Designing a nanobody against ribosomal protein bS6

The target is bS6, a protein of the small ribosomal subunit, from Alphaproteobacteria. The site is a face of its beta sheet and the nearby loops, where hydrophobic and aromatic side chains lie among charged ones.

Target sequence: MAFYETVFIVRQDVSAKQVEAITEELSNIIVEGGGRVAKNEYWGLRQLAYRIQKNRKGHYVLLAIDAPSEAVKEMERRARLNEDIIRIMTVRTEELEEGPSVVMRAKTERGGRGRPRFERERGERRERPERRAE

Starting nanobody sequence: QVQLVESGGGLVQAGDSLRLSCAASGRRIVLLASGWFRQAPGKERERVASINNFDGSTDYADSVKGRFTISRDNAKRTLYLQMNTLKPEDTAVYYCAAEYNFKWAYWGQGTQVTVSS

The two are predicted to dock like this:
Amino acid sequence: MAFYETVFIVRQDVSAKQVEAITEELSNIIVEGGGRVAKNEYWGLRQLAYRIQKNRKGHYVLLAIDAPSEAVKEMERRARLNEDIIRIMTVRTEELEEGPSVVMRAKTERGGRGRPRFERERGERRERPERRAE
Amino acid sequence: QVQLVESGGGLVQAGDSLRLSCAASGRRIVLLASGWFRQAPGKERERVASINNFDGSTDYADSVKGRFTISRDNAKRTLYLQMNTLKPEDTAVYYCAAEYNFKWAYWGQGTQVTVSS
Repeated sequence: MAFYETVFIVRQDVSAKQVEAITEELSNIIVEGGGRVAKNEYWGLRQLAYRIQKNRKGHYVLLAIDAPSEAVKEMERRARLNEDIIRIMTVRTEELEEGPSVVMRAKTERGGRGRPRFERERGERRERPERRAE
Repeated sequence: QVQLVESGGGLVQAGDSLRLSCAASGRRIVLLASGWFRQAPGKERERVASINNFDGSTDYADSVKGRFTISRDNAKRTLYLQMNTLKPEDTAVYYCAAEYNFKWAYWGQGTQVTVSS
């Protein structure tokens, strides 16, 4: 058993409901392999750095995984066979963040000053994006 | 969490080269991109270079194209900026940053680069 973060990208023309179904499929592979998905987090339909399989955008999804490495390998193997999934990346991590990402709680102050604002925001989650503070 | 520490700054003369390093430590997470930003006195912070962590593609500010090169060594968790043919207008505090969930969420404390004529 180890901890992993996975981000995968679904092609642009897939509906939100289909993205959810794909997320569930990958999560079920982890569970079948004796693991669990502690969190999934939809990061939105976002611009790609370049076109991937004719897509200019893709749906980004984060999974926080606690599983045997073989379950993660099988999930990645099956993800690469899914024609709707255009990219997948997994890293092994020391711990899982099960609540909303810490970036959702990032600081929003000190615009235009010398220090980047990220340093002070170790507290509350925010609904509004930090872009105003940067 | 994720900590970033820059090194390699200093005082150099126009035309010289410097190599900046950014060491990452702490929690491993899927970072979408890594990059270098700079801020000169009295100016807005600007992106200098970035690298996409999914495909390795790079992007540069027009002012540094052809002179600066971003690279990374994943085994060492280290990001680099090779700065060649430095000019006085490159004088700034240089920051390493990492993008998570489409926000530049992690920043180093910065390293000063000063280029004298």

Numbering is sequential along each chain and follows no antibody scheme; CDR1, CDR2 and CDR3 are the nanobody's binding loops. Every structure and effect described here comes from a computed prediction of the interface, and none is measured. Each variant is made from the best design so far, called the working design, and is compared with it.

1. In the binder's CDR3, F102 rests against target W43, R46 and Y60. What does the replacement F102I do? Prediction: It causes a large predicted loss, and the starting sequence remains the working design. The variant cannot be placed reliably on the target. Isoleucine branches close to the backbone and may fit this version of the interface poorly, so the missing ring need not be the cause.

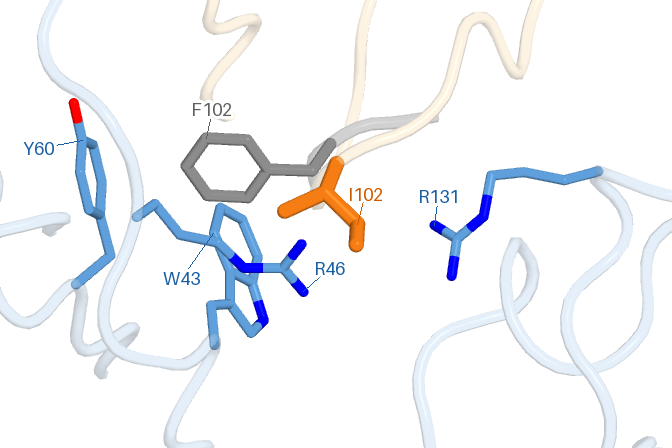
F102I laid onto the earlier design's pose, with the old side chain in gray, the new one in orange and target residues including W43, R46 and Y60 in blue. Only one of the repeated predictions is pictured each time, with dashes for its possible hydrogen bonds; the description keeps to bonds found in a majority of the models.

2. R28 in the binder's CDR1 makes a backbone hydrogen bond to target T93. How does R28Y fare? Prediction: Computed binding goes down sharply, so arginine stays. No dependable pose emerges. A backbone bond does not itself require arginine, which suggests that the charge or flexibility of the side chain also matters here.

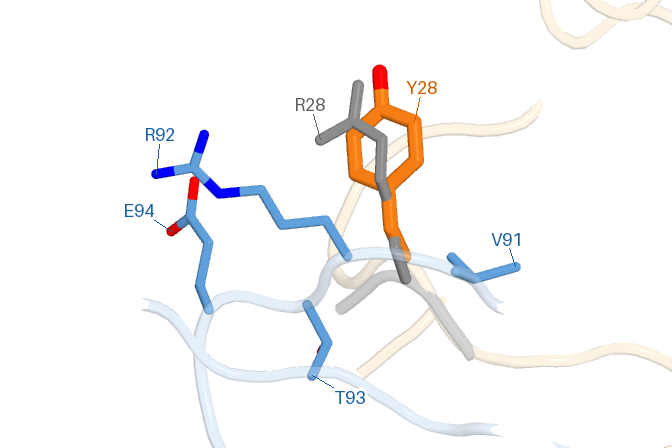
R28Y beside target V91, R92, T93 and E94.

3. The ring of binder F54, in CDR2, lies on target V7, I9, R87 and M89. What follows from F54L? Prediction: Predicted binding is much weaker, and F54 is kept. The variant's position on the target is uncertain. Leucine is also hydrophobic, but it probably cannot cover this patch of sheet as a broad, flat ring does.

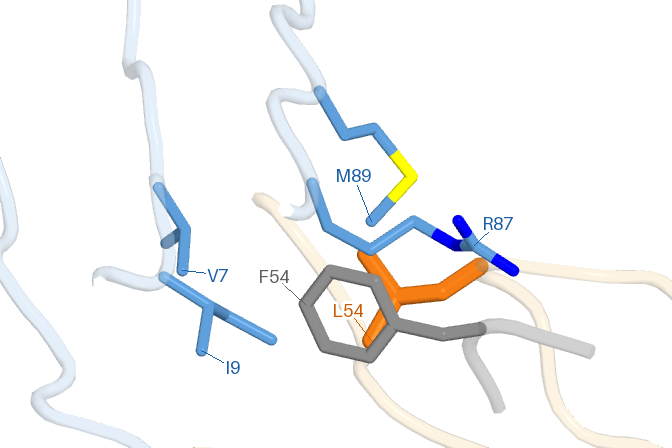
F54L with target V7, I9, R87 and M89.

4. Binder L32, in CDR1, touches target W43 and Y60. What is the effect of L32G? Prediction: The replacement is expected to reduce affinity greatly and is dropped. No reliable arrangement of the complex is found. Glycine removes the side chain that meets these rings and may also loosen the loop.

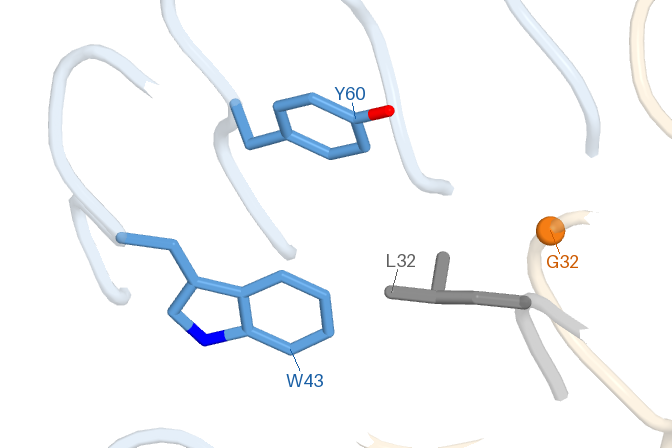
L32G near target W43 and Y60.

5. Y100 in the binder's CDR3 hydrogen-bonds to target E5 and lies against E5, W43 and V103. What happens with Y100R? Prediction: There is a large predicted gain, and this variant becomes the working design. R100 forms a salt bridge with target E5 and still touches W43, so charge pairing is a likely cause. The pose also changes: binder R28, D55 and N101 gain packing against target T93, R87 and V102, respectively. Meanwhile, binder R27 loses its salt bridge to target E5 and its hydrogen bond to the E95 backbone, and binder L32 leaves target W43.

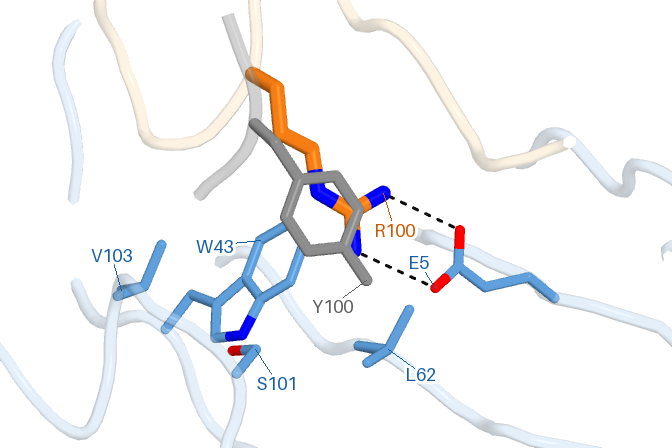
Y100R among target E5, W43, L62, S101 and V103.

6. Binder S57, in CDR2, now sits against target Y50 and hydrogen-bonds to it. How does S57R compare? Prediction: Computed binding goes up, and R57 is carried forward. Arginine touches target Y50 without the hydrogen bond, while binder N52 gains one to that tyrosine. The benefit may come from this local rearrangement as much as from arginine itself.

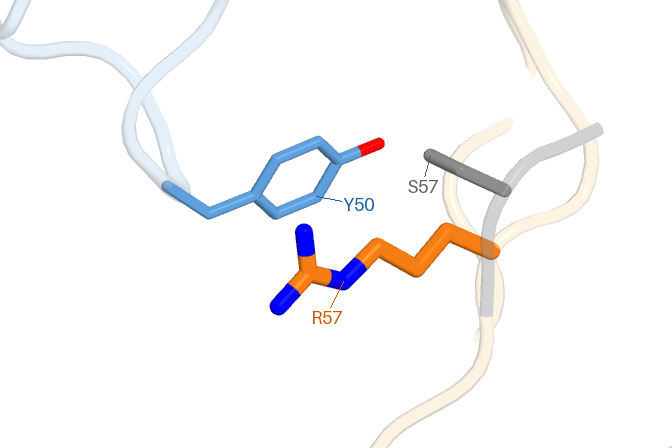
S57R next to target Y50.

7. N52 in the binder's CDR2 meets target Y50 through both packing and that hydrogen bond. What does N52W do? Prediction: Predicted binding is stronger, making N52W/S57R/Y100R the working design. In a shifted pose, the tryptophan reaches target I9, L48, A49, Y50, I52 and R87. Binder F54 gains contact with target Y60 as binder L32 loses it. Covering this largely nonpolar surface with a big ring probably outweighs the lost hydrogen bond.

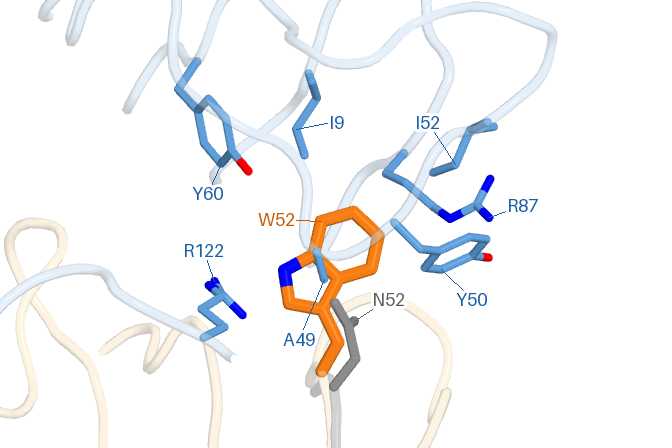
N52W with target residues including I9, A49, Y50, I52 and R87.

8. Binder L31, in CDR1, only grazes target M89. What is expected of L31V? Prediction: Computed binding is about the same, and L31 stays. Valine is similarly peripheral to target M89, although the pose moves and binder R27 comes against target E95. Shortening a side chain with so little contact probably changes little of the buried surface.

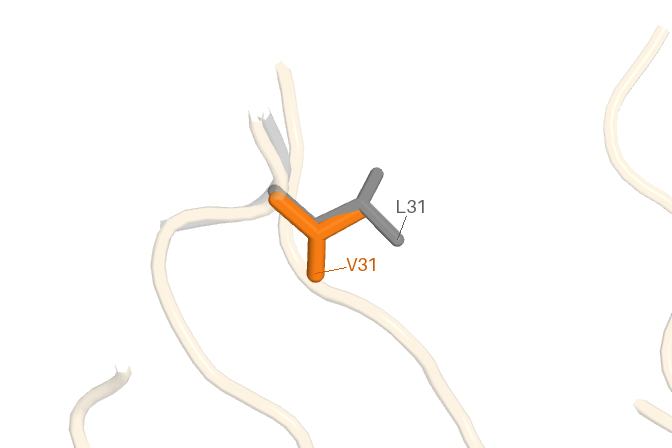
L31V, with no target residue close enough to be drawn.

9. Binder R57 lies against target Y50. With W52 now present, what does the reversal R57S do? Prediction: Predicted binding is essentially unchanged, and the working design keeps R57. Serine still touches target Y50 as the pose adjusts. The earlier advantage of arginine seems to depend on its surroundings, perhaps on the hydrogen bond from binder N52, which has since been replaced.

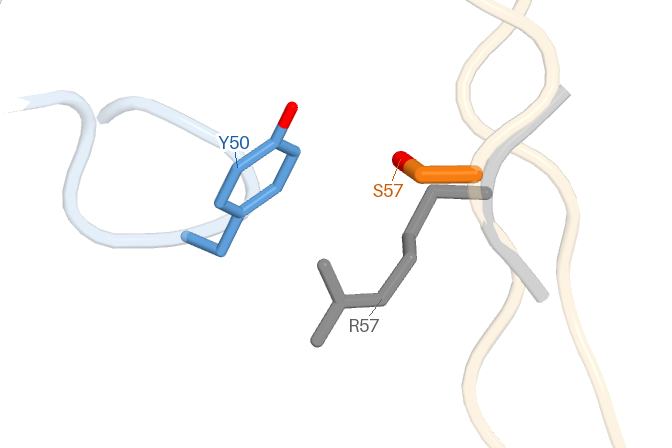
R57S beside target Y50.

10. I29 in the binder's CDR1 contacts target E5. How does I29R fare? Prediction: No appreciable change in affinity is expected, so I29 remains. The pose shifts and arginine forms a salt bridge with target E97, but its position no longer contacts E5, and binder V30 loses target M89. These changes may cancel, as a new salt bridge need not bring a net benefit.

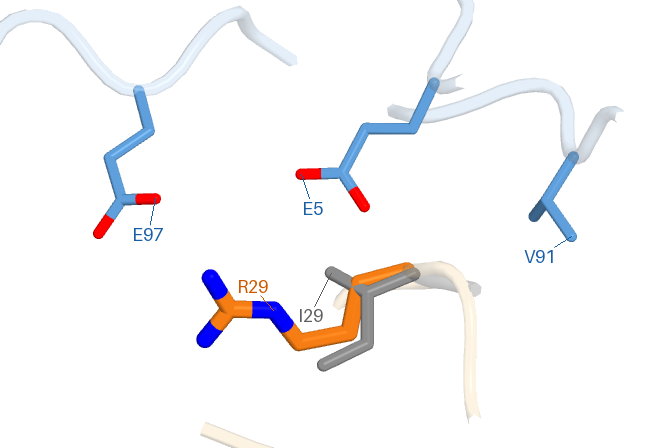
I29R with target E5, V91 and E97.

11. Binder E99, in CDR3, makes only marginal contact with target R120. What follows from E99L? Prediction: The result is a large predicted loss, and E99 is retained. Leucine has no consistent partner on the target. In the altered pose, binder V30 loses target M89 and binder W52 loses target L48, while binder L32 regains target Y60. Glutamate may support the loop's shape or offer longer-range attraction, but its direct contact does not explain so large an effect.

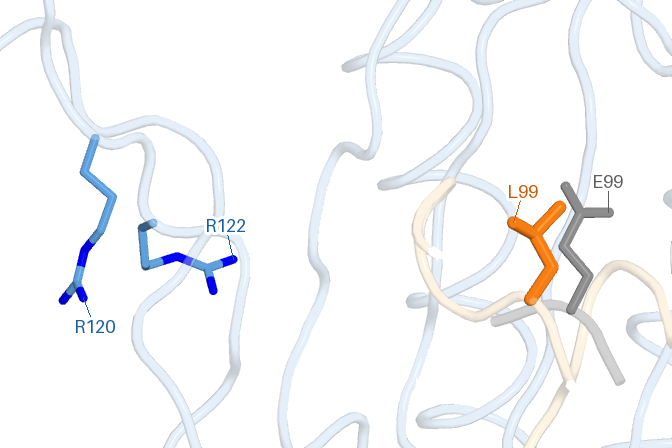
E99L near target R120 and R122.

12. Target Y50 is the packing partner of binder R57. What happens with R57H? Prediction: Computed binding holds about level, leaving the working design as it is. The binder shifts, and histidine also rests on target Y50. This contact appears not to need a full positive charge.

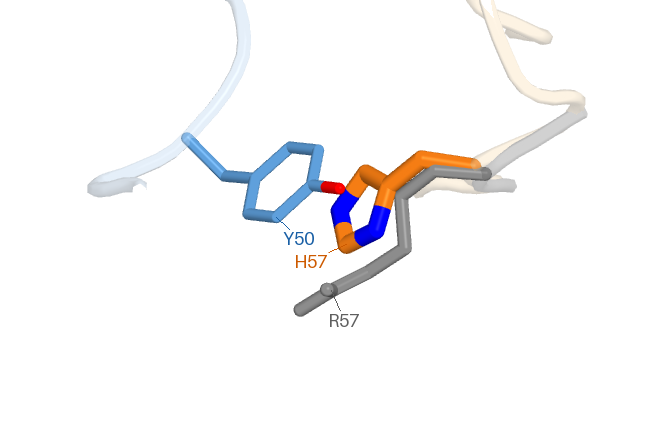
R57H alongside target Y50.

13. Binder F102 now touches target W43, R46, Y60 and V103. What is the effect of F102G? Prediction: There is no clear predicted gain or loss, and F102 stays. Glycine only brushes target R46, but the binder resettles so that its L32 meets target W43 and Y60 and its N101 meets W43. Packing is lost between binder D55 and target R87, and between binder N101 and target V102. Neighbours may therefore compensate for the absent ring. F102I was made in the starting design, so the contrast could reflect either the side chain or the intervening replacements.

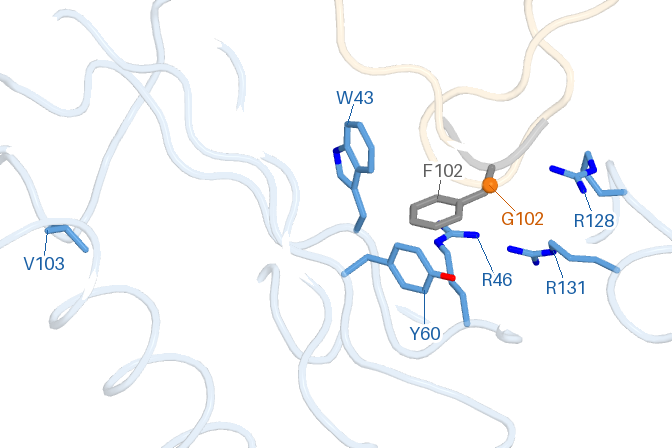
F102G with target residues including W43, R46, Y60 and V103.

14. D55 in the binder's CDR2 hydrogen-bonds to target Y50 and forms a salt bridge with target R87, lying against both. How does D55M compare? Prediction: Predicted binding is far weaker, so D55 is kept. The variant has no trustworthy pose. Methionine has no charge and accepts hydrogen bonds poorly, which probably makes it a poor substitute between these polar groups.

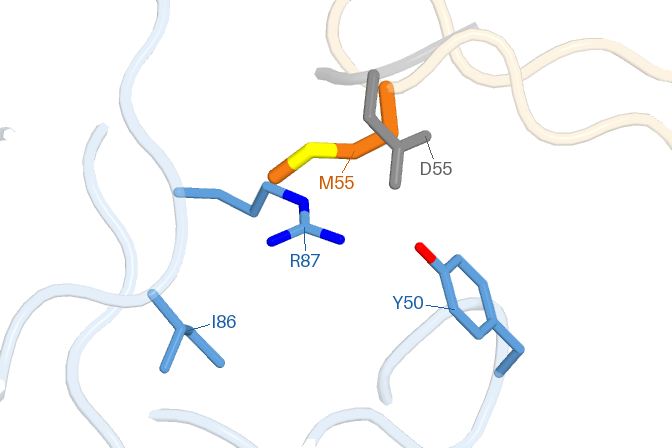
D55M laid onto the earlier design's pose, with target Y50, I86 and R87.

15. Binder A33, in CDR1, has no persistent contact with the target. What does A33K do? Prediction: Expected affinity stays much the same, and the replacement is not adopted. Lysine just reaches target A49, and as the pose moves, binder N101 and F102 lose target V102 and V103, respectively. The longer side chain seems to be accommodated without finding a useful partner.

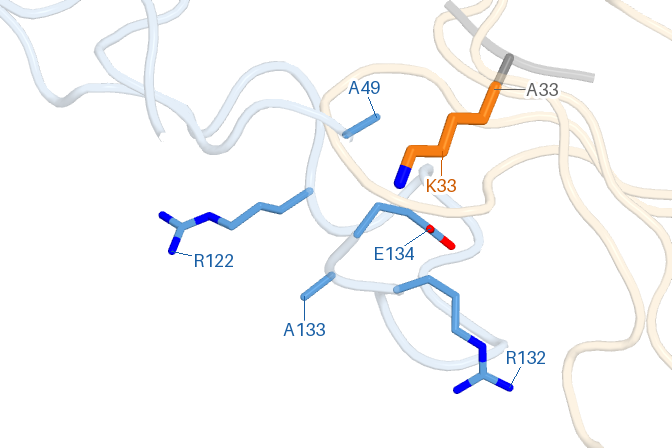
A33K with target A49, R122, R132, A133 and E134.

16. The side chain of binder R57 rests on target Y50. What is expected of R57F? Prediction: Predicted binding is comparable, and arginine remains. Phenylalanine keeps the contact with target Y50 in a shifted pose. Since serine, histidine and arginine do likewise, this position appears permissive once binder W52 is present.

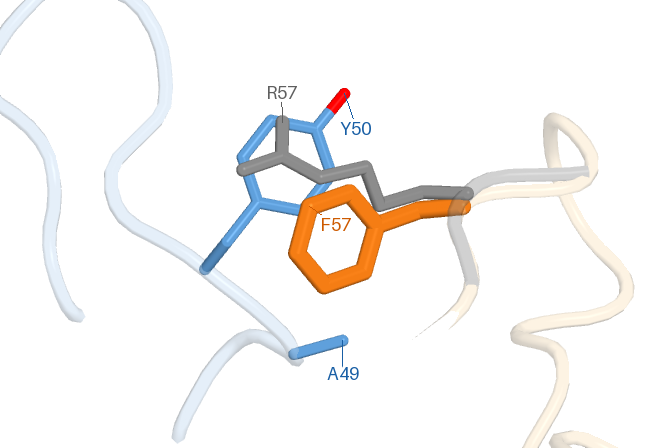
R57F near target A49 and Y50.

17. Binder R28 now touches target T93 and E94, with a backbone hydrogen bond to the former and a salt bridge to the latter. What happens with R28W? Prediction: Computed binding goes down steeply, and R28 stays. The pose changes, and tryptophan holds no stable contact with the target. Together with R28Y, this suggests that the polar edge of the site suits a flexible, positive side chain better than a bulky aromatic one.

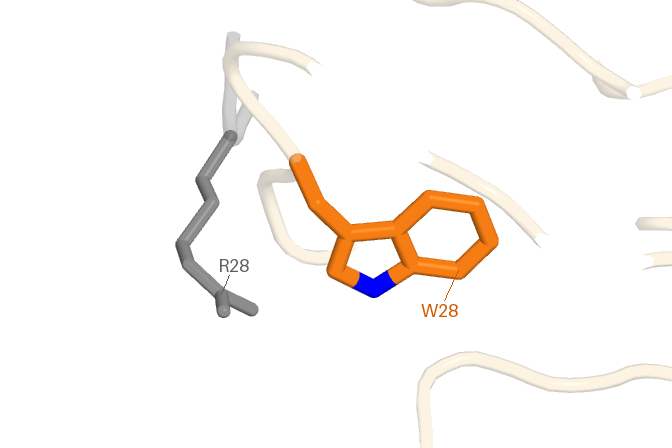
R28W with the old binder laid onto the new pose and no target residue close enough to be drawn.

18. V30 in the binder's CDR1 makes a backbone hydrogen bond to target E5 and sits among E5, V7, M89 and V91. How does V30Y fare? Prediction: This replacement is expected to reduce affinity substantially and is discarded. The complex can no longer be modelled with confidence. Tyrosine is probably too large for the space that valine fills and may push the backbone away from its partner.

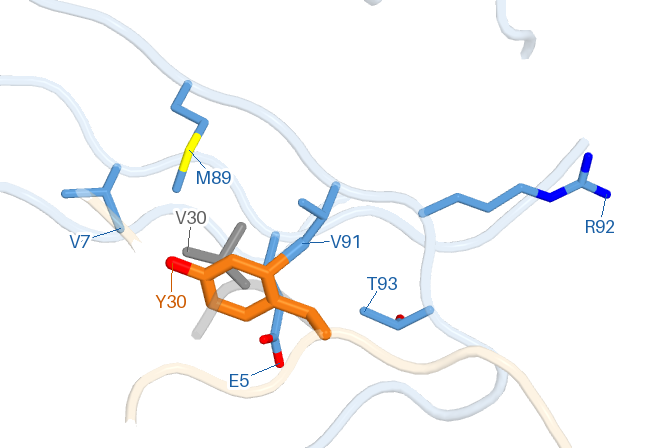
V30Y with target residues including E5, V7, M89 and V91.

The best design overall is N52W/S57R/Y100R, from variant 7. Its predicted binding is much stronger than that of the starting nanobody, and its interface is modelled with confidence.

Final nanobody sequence: QVQLVESGGGLVQAGDSLRLSCAASGRRIVLLASGWFRQAPGKERERVASIWNFDGRTDYADSVKGRFTISRDNAKRTLYLQMNTLKPEDTAVYYCAAERNFKWAYWGQGTQVTVSS

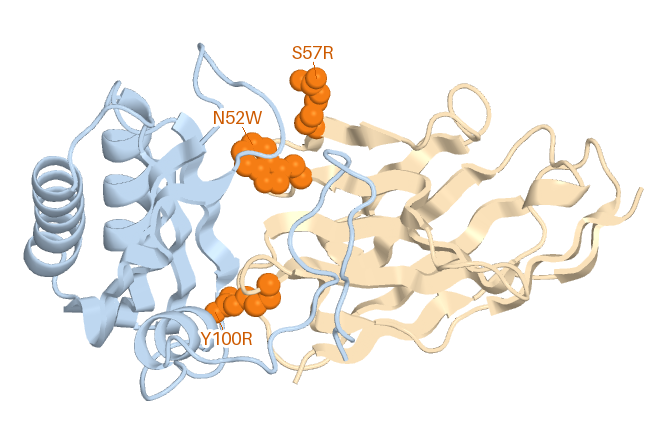
The whole final complex, with the target in pale blue, the binder in pale orange and the side chains of N52W/S57R/Y100R as orange spheres.

What does this target want from a binder? The predictions favor a hydrophobic centre with side chains of well-matched size. Binder W52 supplies a large ring for target I9, R87 and the loop around Y50. Binder F54 supplies a flat ring for the sheet around target V7, I9 and M89. Binder V30 provides a small nonpolar side chain beside target V7, M89 and V91, along with a backbone hydrogen bond to target E5.

Around that centre, the predictions favor complementary charges: binder R100 with target E5, binder D55 with target R87, and binder R28 with target E94. They also favor keeping binder E99, although its contacts leave the reason unclear. With these residues in place, binder position 57 accepts varied side chains, and I29R, L31V, A33K and F102G are each tolerated without a predicted gain.

The binder replacements to avoid, according to the predictions, are bulky aromatics at 28 or 30, leucine at 54, and nonpolar side chains in place of D55 or E99. L32G and F102I also bring large predicted losses, though the evidence for those two, as for F54L, comes only from the starting design.